Side-chain swaps in an antibody Fv against a fish C-type lectin domain

A tryptophan on one strand of the target, a C-type lectin domain-containing protein from Percomorphaceae, stood out in a site rich in arginines and acidic residues. The starting Fv laid its light chain against that tryptophan and nearby loops, while its heavy chain reached a helix. All structures and binding effects described here were computed, not measured in a laboratory.

Target: MYFTSTMYKVLCVVDAGWRNDDCSKRRPFSCFHNGLVLVKENKTWEEAMERCRQQHRDLVSVTSESVLLETLRTSRWAQAARVWTGLRFLAGGWLWVSGETVSYQAWSPGETPQCPAWIRRCGALSLEGRRWESWDCADTLNFVCNIE

Starting Fv: VH: EVQLQESGPSLVKPSQTLSLTCSVTGDSITLGFWSWIRKFPGNKLEYMGYIDLFGDTTYHPSLKSRISITRDTSKNQYYLQLNSVTTEDTATYYCASGSSPVWGAGTTVTVSS VL: DIVLTQSPATLSVTPGDSVSLSCRASQSVSSALHWYQQKSHESPRLLIKYAKTLASGIPSRFSGSGSGTDFTLSINSVETEDFGMYFCQQSYNRLKTFGGGTKLEIK

Binder residues carry H: or L: for the heavy or light chain, and target residues have no prefix. Numbering runs sequentially along each chain, not by an antibody scheme. The parent is the best design at the time of each trial.

1. L:Y92F in CDR-L3 was computed to be strongly favorable and gave the new parent. Removing the hydroxyl cost a hydrogen bond to the Thr140 backbone, but L:Ser30 picked one up there. The phenylalanine kept the packing against Leu141 and the backbone bond with Ala81, and also reached Asn42. The ring, rather than its polar tip, seemed to be what this spot needed.

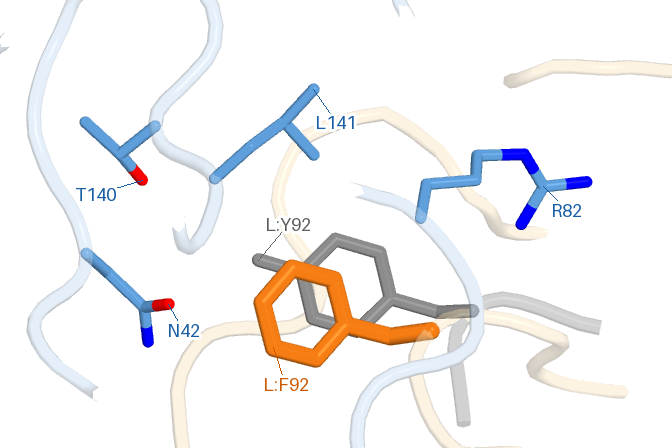
L:Y92F, with the old side chain gray, the new one orange, and target residues Asn42, Arg82, Thr140 and Leu141 blue. Here and below, any dashes link polar atoms that lie close in one sampled model; the discussion ignores those that don't recur across predictions.

2. H:F33N with L:Y50I reduced predicted binding. In CDR-H1, asparagine still lay against Glu128. In CDR-L2, isoleucine still met Trp135 but could not replace tyrosine's hydrogen bond to Arg82. Losing either aromatic residue could have been responsible.

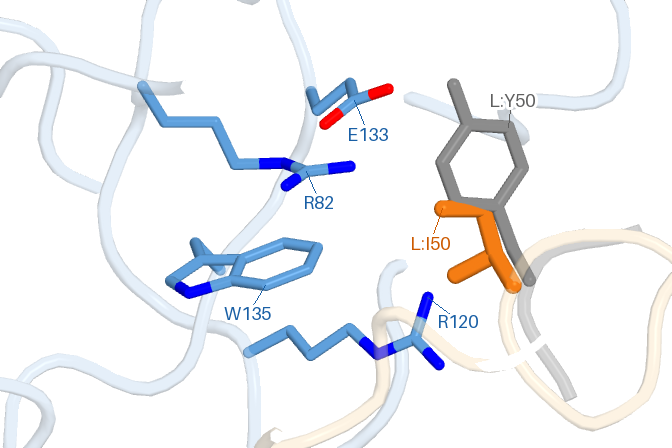
L:Y50I near Arg82, Glu133 and Trp135, with the old binder overlaid on the new pose.

3. H:D56E with L:Y50H was predicted to be very harmful. Histidine kept the Arg82 hydrogen bond and the Trp135 contact. The longer acid in CDR-H2 retained the salt bridge to Arg76 but came close to Asp15, so charge repulsion was plausible, though neither swap was tested alone.

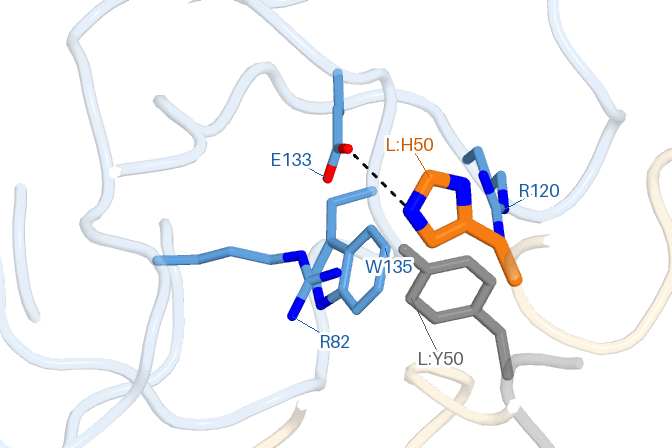
L:Y50H beside Arg82, Arg120, Glu133 and Trp135.

4. L:N93L left predicted binding essentially unchanged, and the parent stayed. Leucine rested against Gln79 as asparagine had, suggesting that this CDR-L3 contact did not need an amide.

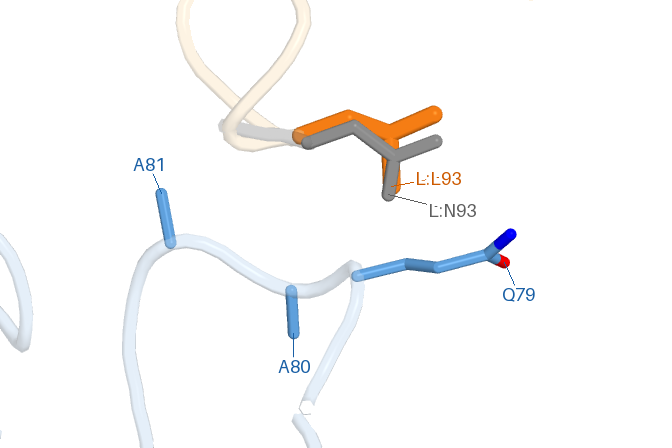
L:N93L beside Gln79, Ala80 and Ala81.

5. The predicted effect of L:S31T with L:A32L in CDR-L1 was strongly negative. Threonine lost serine's hydrogen bond to Asp139, and leucine pressed against Arg82 and Trp135, which alanine had only grazed. L:Ser30, L:Ser91 and L:Arg94 also lost hydrogen bonds, as though the added bulk had displaced the light chain.

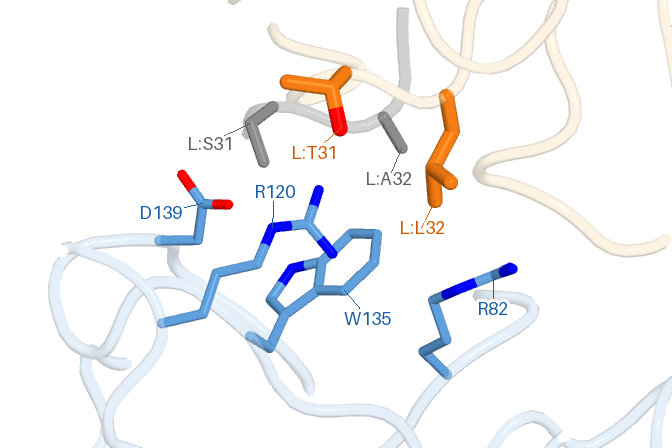
L:S31T and L:A32L with Arg82, Arg120, Trp135 and Asp139.

6. H:G32A with L:T53M was predicted to be harmless, but brought no gain and was not kept. Alanine gave up glycine's faint contact with Glu128, while methionine just reached Arg120. Both positions appeared peripheral.

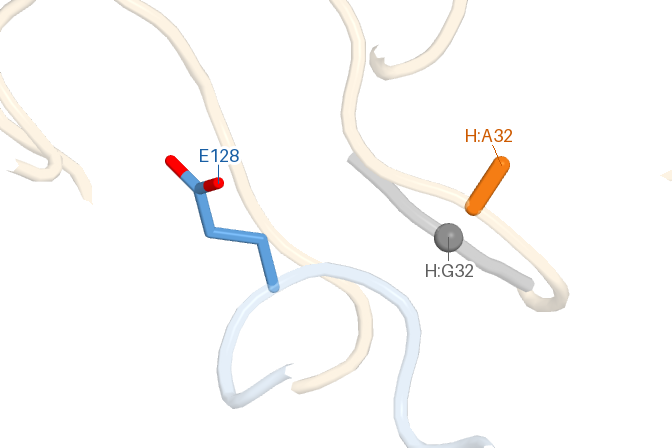
H:G32A near Glu128.

7. The L:S30L variant was predicted to bind far more weakly. Serine had hydrogen-bonded to Asp139 and the Thr140 backbone, whereas leucine could only lean on Asp139. Putting hydrocarbon against a carboxylate while removing its polar partner probably explained the cost.

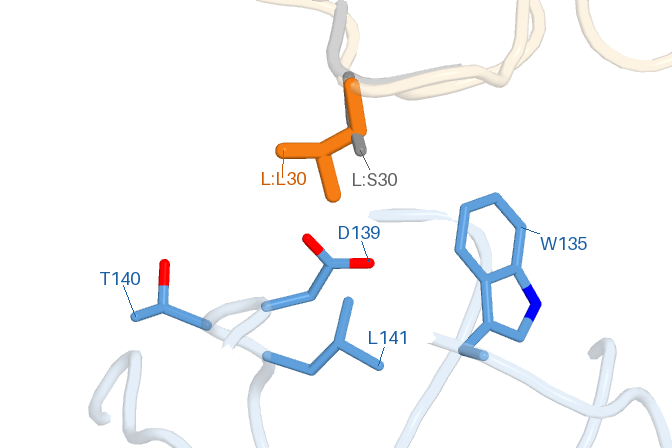
L:S30L near Asp139 and Thr140, with the old binder overlaid on the new pose.

8. L:S28T with L:R94N was computed to be highly unfavorable. L:Ser28 had only brushed Thr140, but L:Arg94 had hydrogen-bonded to the backbone of Ser75, Ala78, Gln79 and Ala80. That made losing arginine the likelier cause, although the variant could not be placed reliably enough to read its contacts.

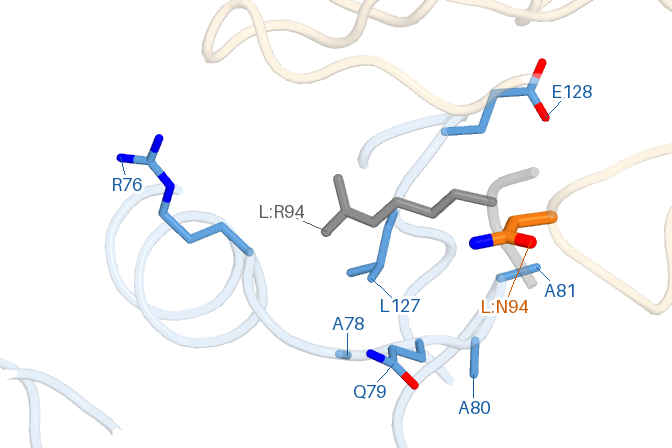
L:R94N with Arg76, Ala78, Gln79, Ala80 and Leu127.

9. L:R94W alone sharply reduced predicted binding. Tryptophan covered Ala80, Ala81, Leu127 and Glu128, but of arginine's hydrogen bonds it kept only the one to Ala78. In this parent, packing apparently could not replace a flexible, charged donor reaching the target's backbone carbonyls.

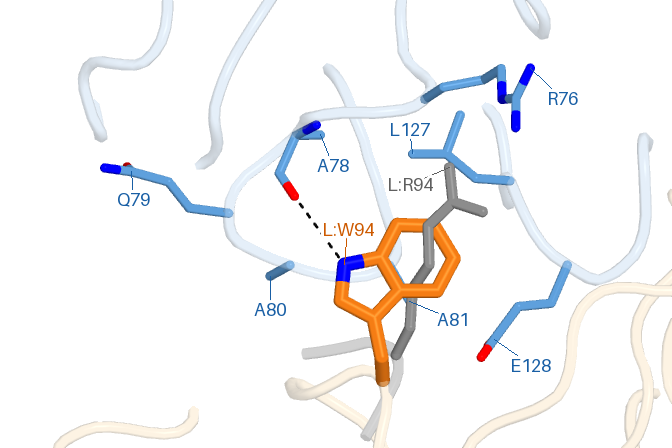
L:R94W with Ala78, Ala80, Ala81, Leu127 and Glu128.

10. H:F33W with L:N93L was predicted to be helpful, and both swaps were carried forward. The larger ring spanned Leu127 as well as Glu128, while L:Leu93 only skimmed Gln79 to Ala81. Hydrogen bonds also formed from L:Ser31 to Arg120 and from L:Tyr50 to Glu133. Since L:N93L alone had been neutral, tryptophan probably supplied the gain.

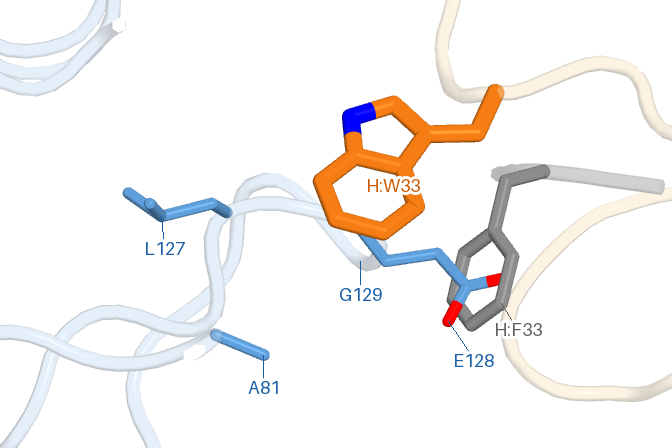
H:F33W beside Ala81, Leu127, Glu128 and Gly129.

11. For L:S91H with L:K96R, both in CDR-L3, the predicted effect was strongly negative. Arginine preserved lysine's salt bridge to Glu128. Histidine kept the backbone bond to Arg82 and also bonded to it through its side chain, but L:Tyr50 lost its own bond to that arginine. Competition for Arg82, or crowding by either larger residue, may have outweighed the new contact.

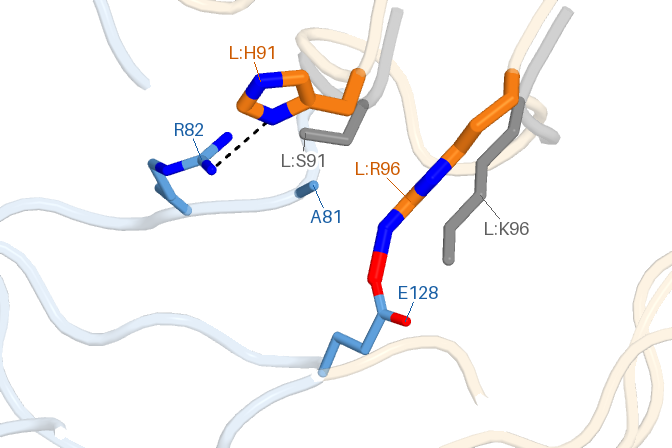
L:S91H and L:K96R with Ala81, Arg82 and Glu128.

12. L:S31I with L:R94K was computed to be about neutral, so the parent stayed. Isoleucine traded the Arg120 hydrogen bond for packing against Arg120 and Trp135. Lysine bonded to the Arg76 backbone, as arginine had in this parent, and to those of Ser75, Ala78 and Gln79. Another long cation thus seemed acceptable, unless the two swaps offset each other.

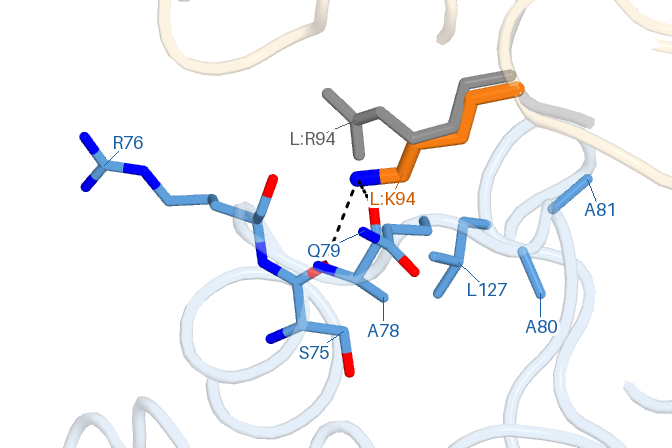
L:R94K with Ser75, Arg76, Ala78 and Gln79.

13. H:G98R in CDR-H3 was predicted to be very harmful. Glycine had hardly touched Glu128, and arginine formed a salt bridge with it, so the direct contacts did not explain the loss. Perhaps a bulky cation was costly to accommodate beside a glutamate already paired with L:Lys96.

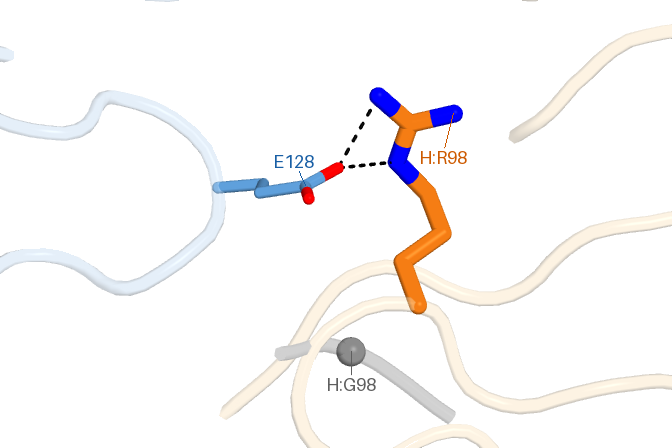
H:G98R beside Glu128.

14. With H:G98S and L:L95I, predicted binding improved, and this design became the parent. Serine settled against Glu128, and L:Arg94 gained contact with Ala81. Neither leucine nor isoleucine at L:95 steadily touched the target. A snug fit for serine was the simplest reading, but isoleucine could have helped by shaping CDR-L3.

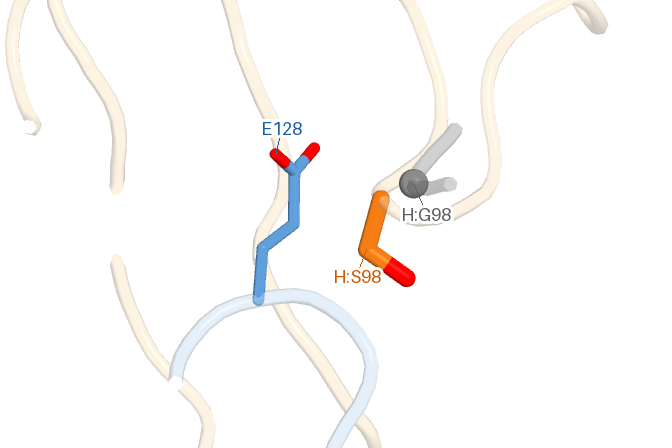
H:G98S beside Glu128.

15. H:W33F with L:R94W was computed to be unfavorable. Phenylalanine still contacted Leu127 and Glu128. L:Trp94 kept the Ala78 backbone bond and spread onto Ala80, Leu127 and Glu128, but lacked arginine's contact with Trp77, which H:Asp56 also lost. This trial alone could not divide the cost between the swaps.

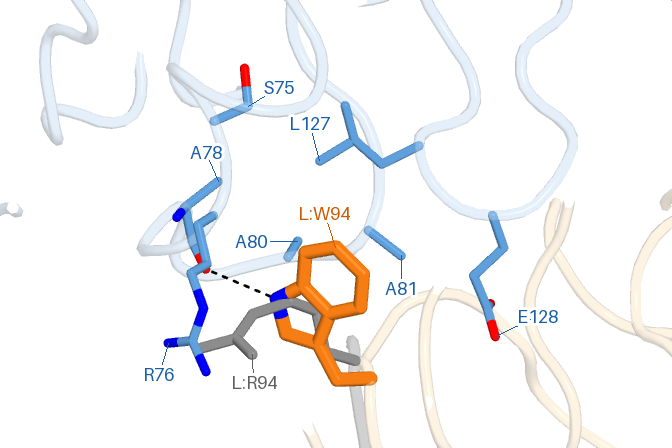
L:R94W with Ala78, Ala80, Ala81, Leu127 and Glu128.

16. The design carrying H:D52I and L:S91I was predicted to bind much more weakly. H:Ile52 lost aspartate's marginal contact with Arg76, and its CDR-H2 neighbors H:Phe54 and H:Asp56 let go of Leu72 and Trp77, respectively. L:Ile91 kept the backbone bond to Arg82. Either branched hydrophobe may have fitted poorly where a small polar residue had been.

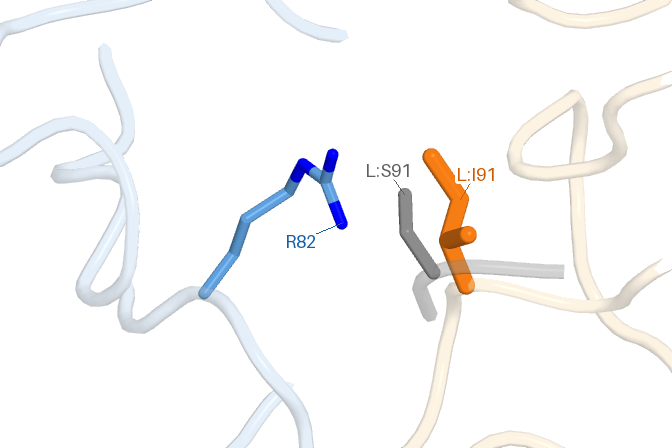
L:S91I beside Arg82.

17. H:W33F alone greatly reduced predicted binding. Both rings touched Leu127 and Glu128, but with the smaller one, packing elsewhere against Trp77, Ala80 and Ala81 disappeared, suggesting that tryptophan helped seat the wider interface. The loss exceeded that in trial 15, so L:Trp94 may have partly compensated there by covering the same patch.

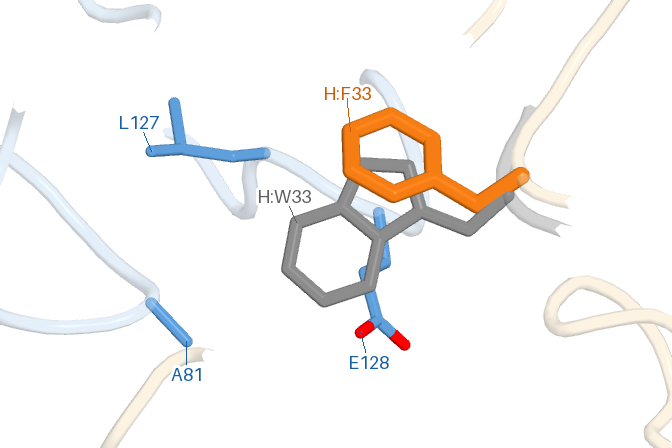
H:W33F beside Ala81, Leu127 and Glu128.

The best design came from trial 14 and combined H:F33W, H:G98S, L:Y92F, L:N93L and L:L95I. It was predicted to bind far more tightly than the starting Fv, with a confidently modelled interface.

Final Fv: VH: EVQLQESGPSLVKPSQTLSLTCSVTGDSITLGWWSWIRKFPGNKLEYMGYIDLFGDTTYHPSLKSRISITRDTSKNQYYLQLNSVTTEDTATYYCASSSSPVWGAGTTVTVSS VL: DIVLTQSPATLSVTPGDSVSLSCRASQSVSSALHWYQQKSHESPRLLIKYAKTLASGIPSRFSGSGSGTDFTLSINSVETEDFGMYFCQQSFLRIKTFGGGTKLEIK

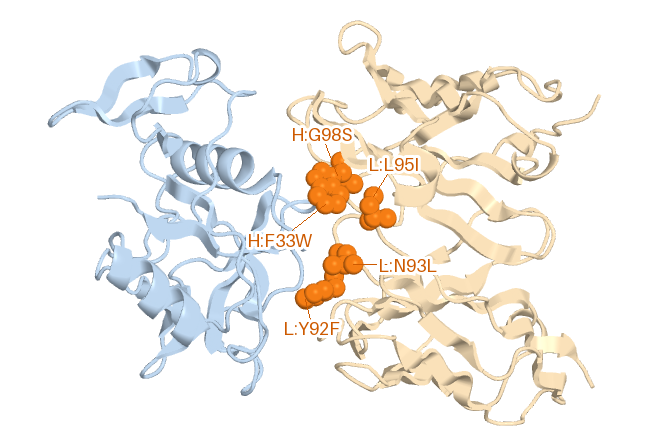
The final complex, with the target pale blue, the binder pale orange, and side chains that differ from the start as orange spheres.

Overall, the predictions favored aromatic rings at two loop patches: tryptophan at H:33 against Leu127 and Glu128, and phenylalanine at L:92 against Ala80 and Leu141. Beside Glu128, which L:Lys96 held in a salt bridge, they favored a small residue such as serine at H:98. At L:94 they favored a long, positively charged donor for the backbone around Ala78, meaning arginine or possibly lysine.

The best design also kept its polar partners: L:Ser30 for Asp139, L:Tyr50 for Arg82 and Glu133, the L:Ser91 backbone for Arg82, and H:Asp56 for Arg76, with H:Phe54 lying on the helix. The clearest things to avoid, by these predictions, were leucine at L:30, arginine at H:98 and shrinking H:Trp33. Paired swaps also cast doubt on extra bulk at L:32 or L:91, a longer acid at H:56, and replacing L:Tyr50.